# Substitutions in a minibinder against a glutathione S-transferase domain

The target was the N-terminal domain of a glutathione S-transferase from Pseudomonadota.

Target sequence: MRLIGMLDSPYVRRVAISLKAMGIPFTHEPVSVFRHYDIFAAINPVVKAPTLVAADGTVLMDSTLILDHVERLVPQESRLTPADLHEHARAQRIVGLALVACEKAVQIVYELNLRPVEKQHQPWIDRNRPLRAVALFCRGRR

Starting binder: MIDSKLIRMARIAALSLQYFLQRITGKPTTIELDISDEEIVLILRTTDKDGDTEEIEFRVPRSPR

Structure prediction before any mutation:
């Protein structure tokens, strides 16, 4: 099982932490969608992190879909979500609300950090690449 | 003590984001989830050693009723 993507991404890190918490062995390959585009595209032509290559070679993407799949690989006691369908739905609602709250927190952090230094020099464009990548990763779950 | 399975995935999501936000702010950063019967409150806190803190709260009703 191979996890593809940079741990700087909150979604790649979410998958990595969840796999460790379930005791699922995996290899992590730090392949950047930006710096290592051709390498990433050879694994997954859609070029989205996180990408998970399952044991049978199936290429999965989207952190929520990846986690839904890998939970089915472990016994119930090792899973991160409840077995009961009613409790599972409640857990999924709480996760959804938490993800919305996290997305809003990122937006507020960007607005506060951008306002005091709103100067129109080219160095700002080059320094804002990581921030643009963050917005892409955080919004990808909407 | 083990986190309830009701909230475990939500706390992992917050932890994963906390690390990232620390990188982009350049300051010690925590994300705290306060989960009650009535609401979920996300508290983003940045602080320095002198005790100066900046807090951002995001509140979401847990039960629409």
């Amino acid at each position: 099982m191979r996890l593809i993507g940079m741990l700087d991404s909150p979604y790649v890190r979410r998958v990595a932490i969840s796999l460790k918490a379930m005791g699922i062995p995996f290899t992590h390959e730090p392949v950047s969608v930006f710096r290592h585009y051709d390498i990433f595209a050879a694994i997954n032509p859609v070029v989205k992190a996180p990408t998970l290559v399952a044991a049978d070679g199936t290429v999965l993407m989207d952190s929520t879909l990846i986690l839904d799949h890998v939970e089915r690989l472990v016994p119930q006691e090792s899973r991160l979500t409840p077995a009961d369908l009613h409790e599972h739905a409640r857990a999924q609602r709480i996760v959804g609300l938490a993800l919305v709250a996290c997305e809003k927190a990122v937006q507020i952090v960007y607005e506060l950090n951008l306002r005091p230094v709103e100067k129109q020099h080219q160095p700002w464009i080059d320094r804002n690449r990581p921030l643009r990548a963050v917005a892409l990763f955080c919004r990808g779950r909407r | 003590m083990i986190d309830s399975k009701l909230i475990r995935m939500a706390r992992i999501a917050a932890l994963s984001l906390q690390y990232f936000l620390q990188r982009i702010t350049g300051k010690p950063t925590t994300i705290e989830l306060d989960i009650s019967d009535e609401e979920i409150v996300l508290i983003l806190r940045t602080t320095d050693k002198d005790g100066d803190t900046e807090e951002i709260e995001f509140r979401v009703p847990r039960s629409p009723r």

Every structure and binding effect described here was computed, not measured.

## I12D

By the model's reckoning, the I12D mutant was a much weaker binder than the starting design. Ile12, on the binder's helix, had rested against target Arg14 and Ile17, whereas the mutant could not be placed reliably. Aspartate might look like a partner for arginine, but this spot probably needed a nonpolar side chain to cover Ile17 and the arginine's carbon stem. The starting sequence remained the working design.

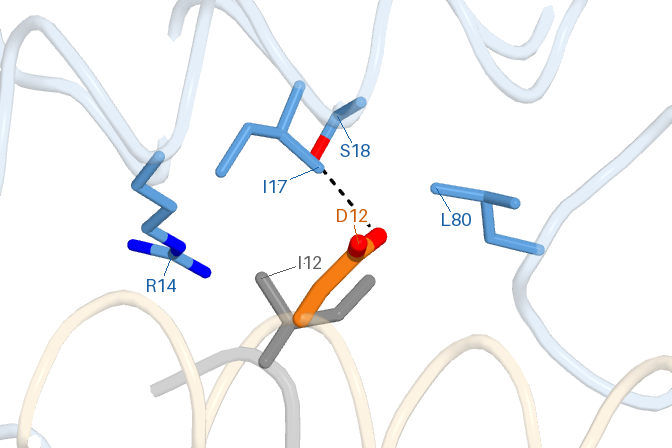
I12D beside target Arg14, Ile17, Ser18 and Leu80, with the old side chain gray, the new one orange and target residues blue. Only one of the repeated predictions is pictured each time, with dashes for its possible hydrogen bonds; the text counts only contacts that most of the models share.

## L21H

L21H left the binder with far lower predicted affinity and was dropped. Leu21 on the binder's helix had made no consistent target contact, so the contacts did not explain why the mutant lacked a convincing pose. A polar ring may have disturbed hydrophobic packing around the helix.

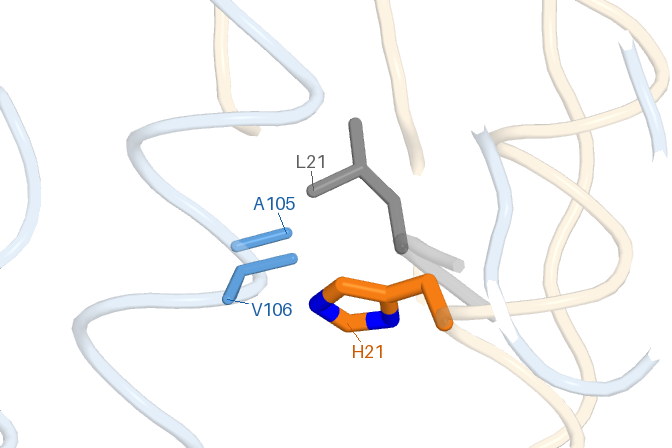
L21H near target Ala105 and Val106.

## A13K and I56T

Incorporating A13K and I56T was predicted to reduce affinity sharply, and neither was kept. On the binder, helix residue Ala13 had grazed target Arg14 and Leu99, while Ile56 on the third strand had no lasting contact. The mutant had no dependable binding geometry. A long, positive lysine beside Arg14 was a plausible cause, though threonine could also have weakened the binder's own packing.

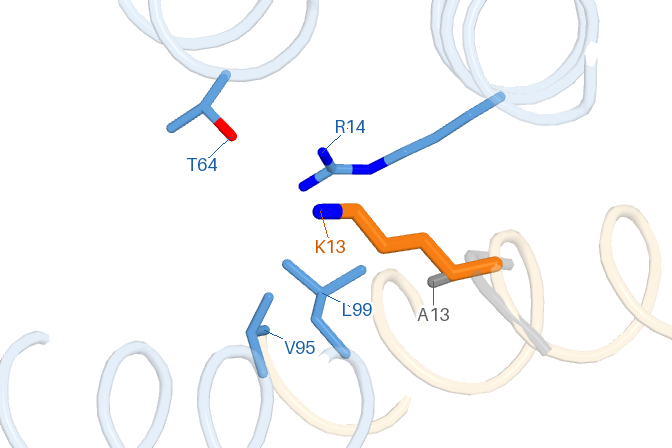
A13K laid onto the earlier design's pose, with target Arg14, Thr64, Val95 and Leu99.

## L6E

The model rated the L6E mutant a stronger binder, and it became the working design. Leu6, in the binder's N-terminal loop, had lain against target Arg90, Ala91 and Ile94. Glutamate kept those contacts and added a salt bridge to Arg90. That pairing apparently outweighed both the nearby negative charge of target Glu87 and a lost backbone hydrogen bond from binder Arg62 to target Arg93.

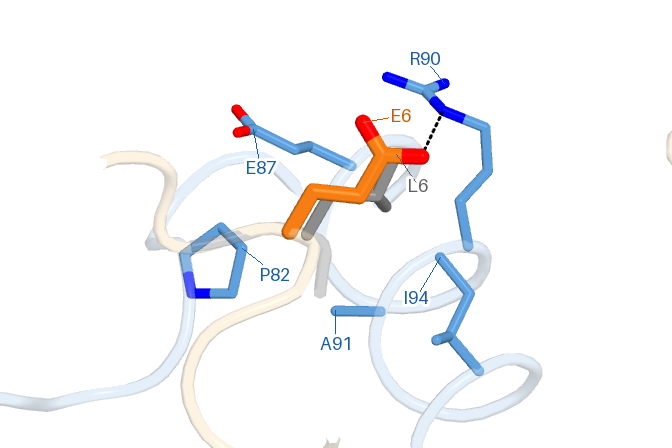
L6E among target Pro82, Glu87, Arg90, Ala91 and Ile94.

## I12L and R62H

I12L with R62H left the binder weaker in the prediction, so both were set aside. Leucine at binder position 12 kept target Ile17 but traded Arg14 for Ser18 and Leu80. In the binder's C-terminal loop, His62 met target Ile94, where arginine had only brushed Arg93. The pose also shifted. Isoleucine's branching may have fitted better, but the two effects could not be separated.

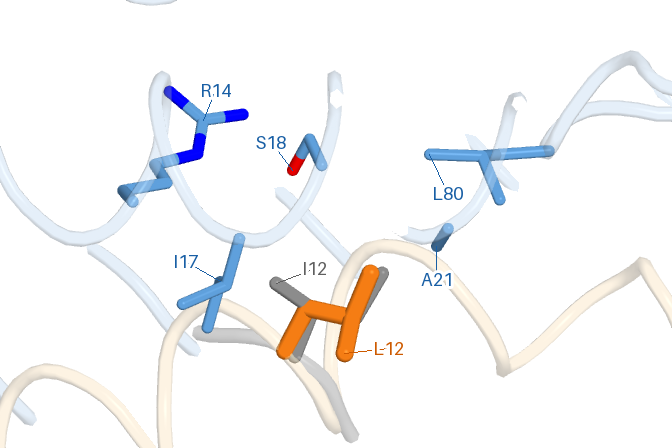
I12L with target Arg14, Ile17, Ser18, Ala21 and Leu80.

## S16P

Introducing S16P lowered the computed affinity, and serine stayed. Binder Ser16 had nestled among target Pro10, Arg13 and Arg14, hydrogen bonding to the Arg14 backbone. Proline kept those neighbors and reached Ile17, but the bond disappeared and the binder moved. Both the missing hydroxyl and proline's tendency to distort a helix could have contributed.

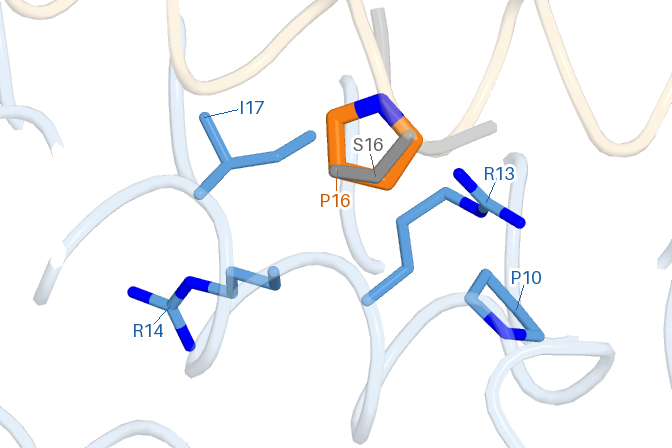
S16P facing target Pro10, Arg13, Arg14 and Ile17.

## D52E

As modelled, the D52E mutant bound about as well as the working design, and it was not adopted. Neither side chain on the binder's third strand held a target contact, and the charge was unchanged, which probably explained the indifference.

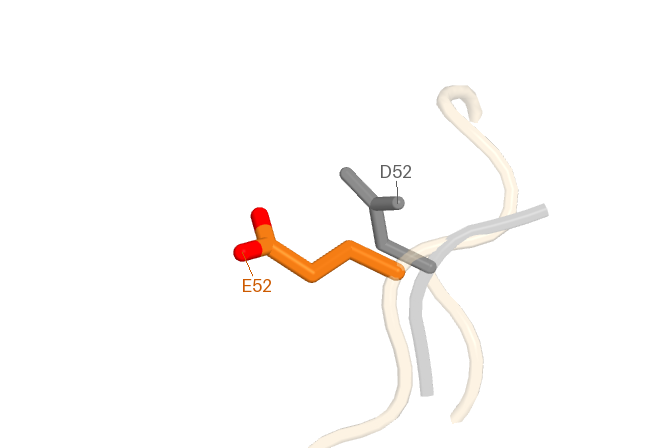
D52E, with no target residue close enough to be drawn.

## L17F and L21I

L17F and L21I together made the binder stronger in the prediction, and both entered the working design. On the binder's helix, Leu17 had touched target Ala101 and Cys102; the broader phenylalanine spanned Pro10, Tyr11, Cys102, Glu103 and Val106. Binder Ile21 settled against target Val106, where leucine had only skimmed Ala105.

The pose shifted, bringing binder Ile24 onto target Tyr110 while binder Phe20 left target Val109. Better filling by the ring was an attractive explanation, although neither substitution was tested alone. Unlike the earlier histidine, isoleucine kept position 21 hydrophobic.

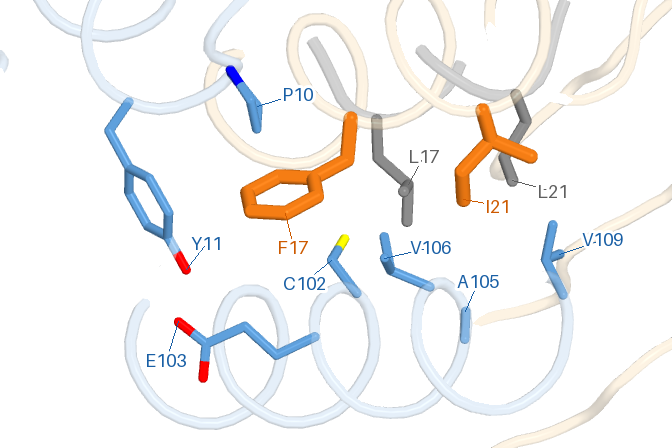
L17F and L21I with target Pro10, Tyr11, Cys102, Glu103, Ala105, Val106 and Val109.

## E57L

Incorporating E57L hardly altered the expected affinity, so it was not carried forward. Glu57 on the binder's third strand had no regular partner, while leucine reached target Ala101 and Ala105. Losses next door may have cancelled that gain, since binder Ile56 left target Ile108 and binder Phe58 left target Lys104.

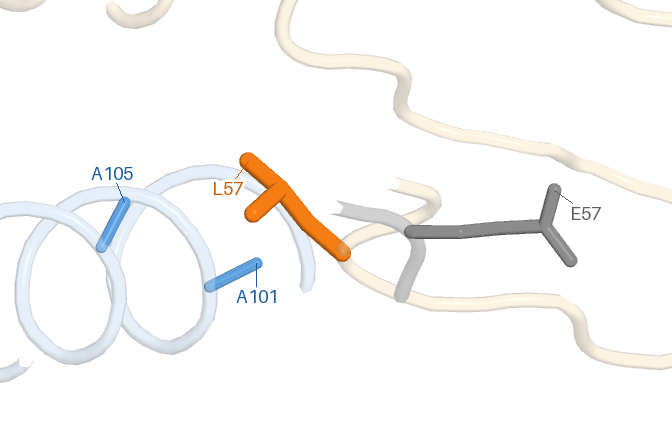
E57L beside target Ala101 and Ala105.

## F58I

By the model's estimate, the F58I mutant bound more strongly than the working design and replaced it. Phe58 on the binder's third strand had contacted target Ala101, Lys104 and Ala105. Isoleucine retained these and added Ile108, while a change in pose brought binder Ile21 to target Ala105 and binder Leu42 to target Cys102. A compact, beta-branched residue suits a strand and may have let the sheet sit more snugly on the target helix.

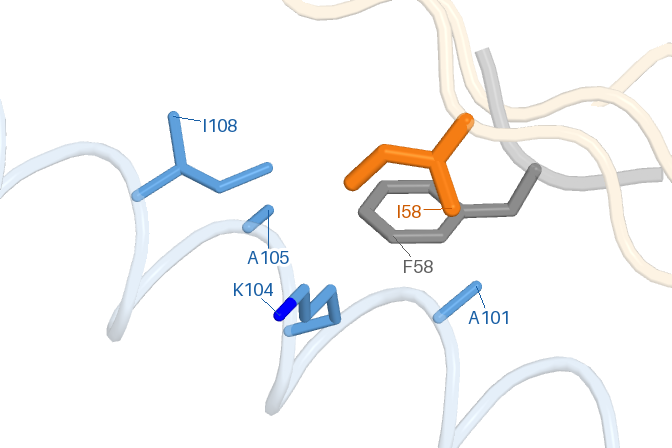
F58I against target Ala101, Lys104, Ala105 and Ile108.

## A10F and I40W

A10F with I40W left a far weaker predicted binder, which was discarded. Ala10 on the binder's helix had sat against target Ile94 and Val95, and Ile40 on its second strand against target Ile94 and Leu97. No trustworthy pose emerged for the mutant. Two large rings around Ile94 probably overcrowded the site, though either might have sufficed.

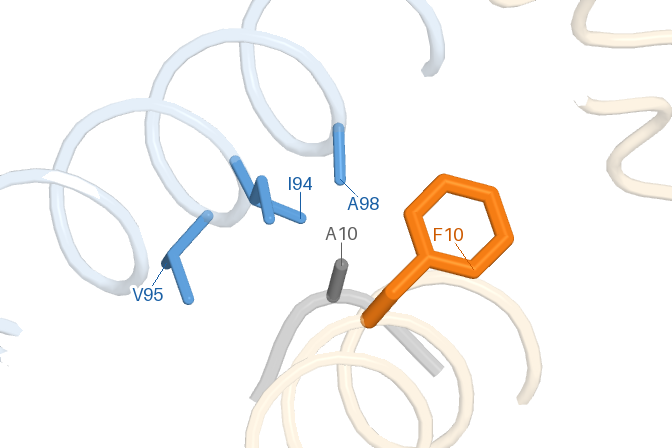
A10F near target Ile94, Val95 and Ala98.

## A10I and T25V

Adding A10I and T25V cut the computed affinity steeply, and the working design stood. Binder Ile10 kept target Ile94 but exchanged Val95 for Ala98. At the other end of the binder's helix, Val25 touched target Val109, where threonine had met Leu114. Binder Met9 also lost target Leu67. Both mutants that enlarged Ala10 fared badly, suggesting limited room there, but each carried a second substitution.

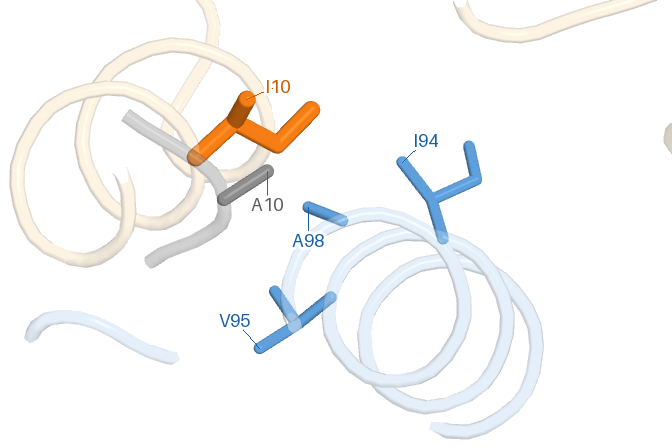
A10I near target Ile94, Val95 and Ala98.

## T30I

The model judged the T30I mutant roughly equal to the working design, which kept threonine. Neither residue on the binder's first strand engaged the target, so the extra hydrophobic surface presumably had nothing there to cover.

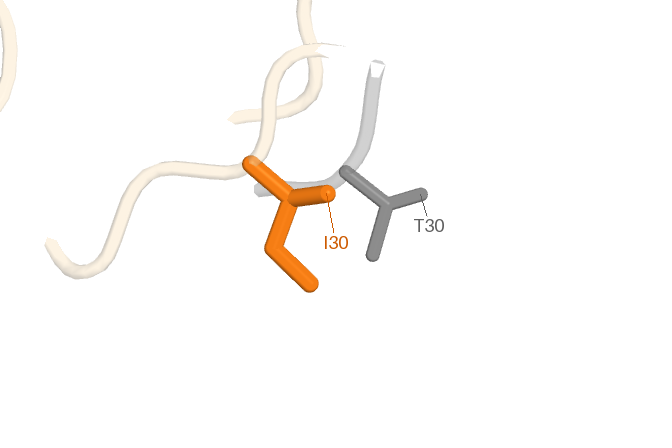
T30I, with no target residue near enough to show.

## I56L

I56L left predicted binding about where it was and was not retained. Both isomers on the binder's third strand touched target Ile108, suggesting that this contact tolerated either shape. Binder Ile21 lost target Ala105 without evident cost.

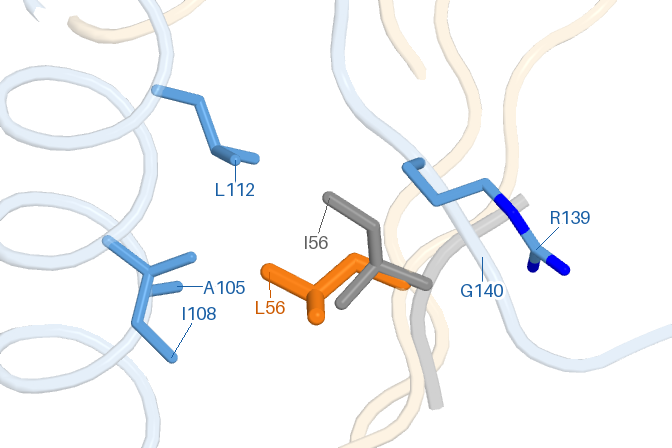
I56L with target Ala105, Ile108, Leu112, Arg139 and Gly140.

## S16V and Y19R

Incorporating S16V and Y19R was expected to reduce affinity greatly, and both were rejected. On the binder's helix, Val16 still touched target Pro10, Arg13 and Arg14 but lacked serine's hydrogen bond. Binder Arg19 lay against target Arg13, as tyrosine had, now putting two positive charges together. Repulsion and the missing bond were both plausible causes, the latter consistent with S16P.

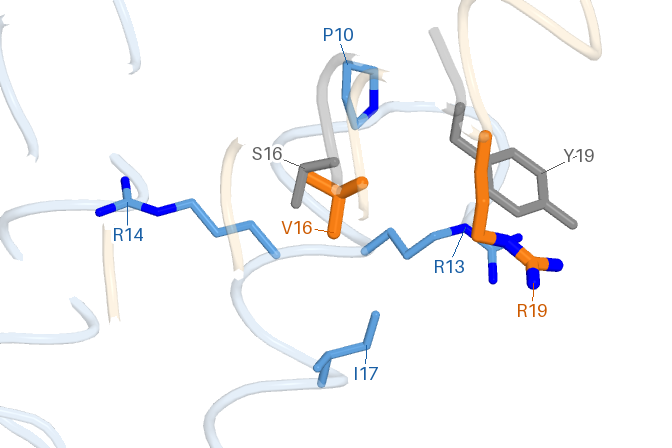
S16V and Y19R facing target Pro10, Arg13, Arg14 and Ile17.

## I7V

According to the model, the I7V mutant was about as good a binder as the working design, which stayed unchanged. Shortening this binder loop residue reduced its contact with target Ile94 to a light touch. That contact apparently contributed little, perhaps because other binder residues also covered Ile94.

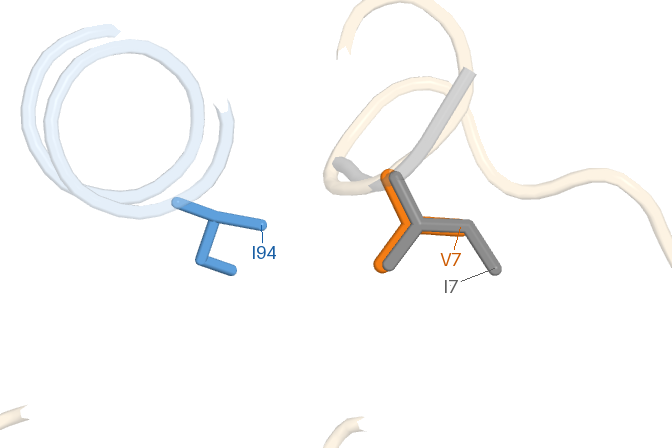
I7V beside target Ile94.

## I35Y

I35Y made the modelled binding weaker and was dropped. Ile35 on the binder's first strand had leaned on target Ile94, whereas tyrosine found no stable partner. Binder Ile12 also lost target Arg14, and binder Phe17 lost target Glu103, so the bulky ring may have unsettled the helix as well.

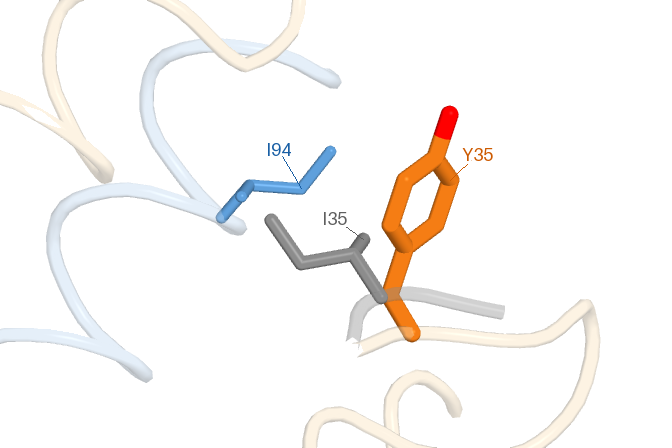
I35Y near target Ile94.

## R23K

Introducing R23K made no appreciable difference to predicted affinity, and arginine stayed. Arg23 on the binder's helix had formed a salt bridge with target Asp8, which lysine scarcely reached. The bridge seemed dispensable, as ion pairs can be when water competes for them.

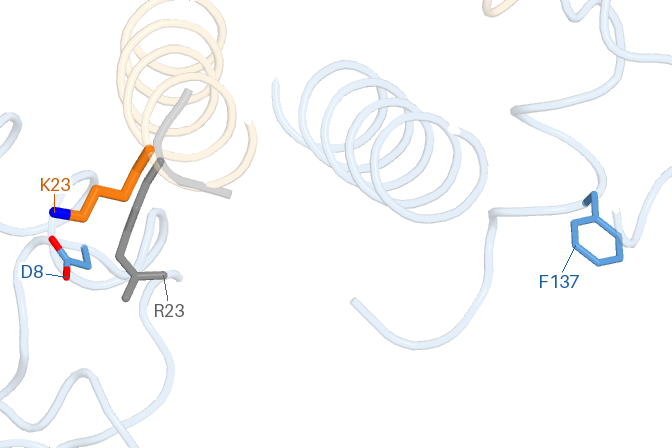
R23K with target Asp8 and Phe137.

## The final design and what this target wants

The best design carried L6E, L17F, L21I and F58I. It was predicted to bind far better than the start, with a confidently modelled interface.

Final binder: MIDSKEIRMARIAALSFQYFIQRITGKPTTIELDISDEEIVLILRTTDKDGDTEEIEIRVPRSPR

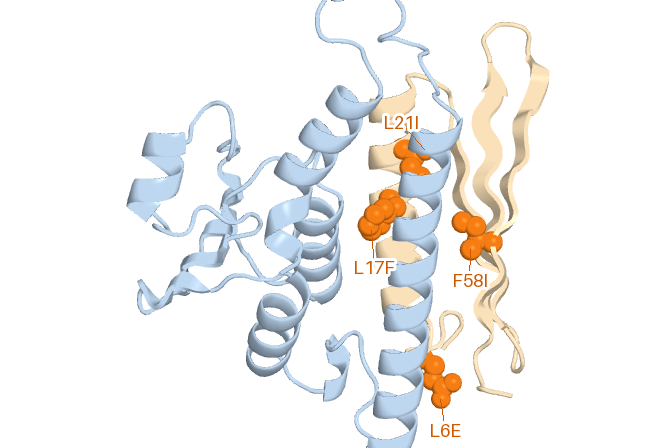
The whole final complex, with the target pale blue, the binder pale orange and side chains that differ from the start as orange spheres.

The predictions favored a largely hydrophobic binder helix with closely matched side chain sizes. That meant a small Ala10 against target Ile94 and Val95, a small Ala13 against target Leu99, and Ile12 over target Arg14 and Ile17. Farther along, they favored the binder's aromatic Phe17 and aliphatic Ile21 as a pair around target Val106. On the binder's sheet, branched aliphatic residues did better than rings, with Ile35 against target Ile94 and Ile58 along the target helix from Ala101 to Ile108.

The best-supported polar contacts were the hydrogen bond from binder Ser16 to the target Arg14 backbone and the salt bridge from binder Glu6 to target Arg90. Binder positions 7, 23, 30, 52, 56 and 57 tolerated the substitutions tried without benefiting.

The predictions disfavored aspartate at binder position 12, proline at 16, histidine at 21 and tyrosine at 35. With less certainty, because the evidence came from double mutants, they also argued against extra bulk at binder positions 10 and 40, and against positive charge at 13 or 19, beside the target's Arg14 and Arg13.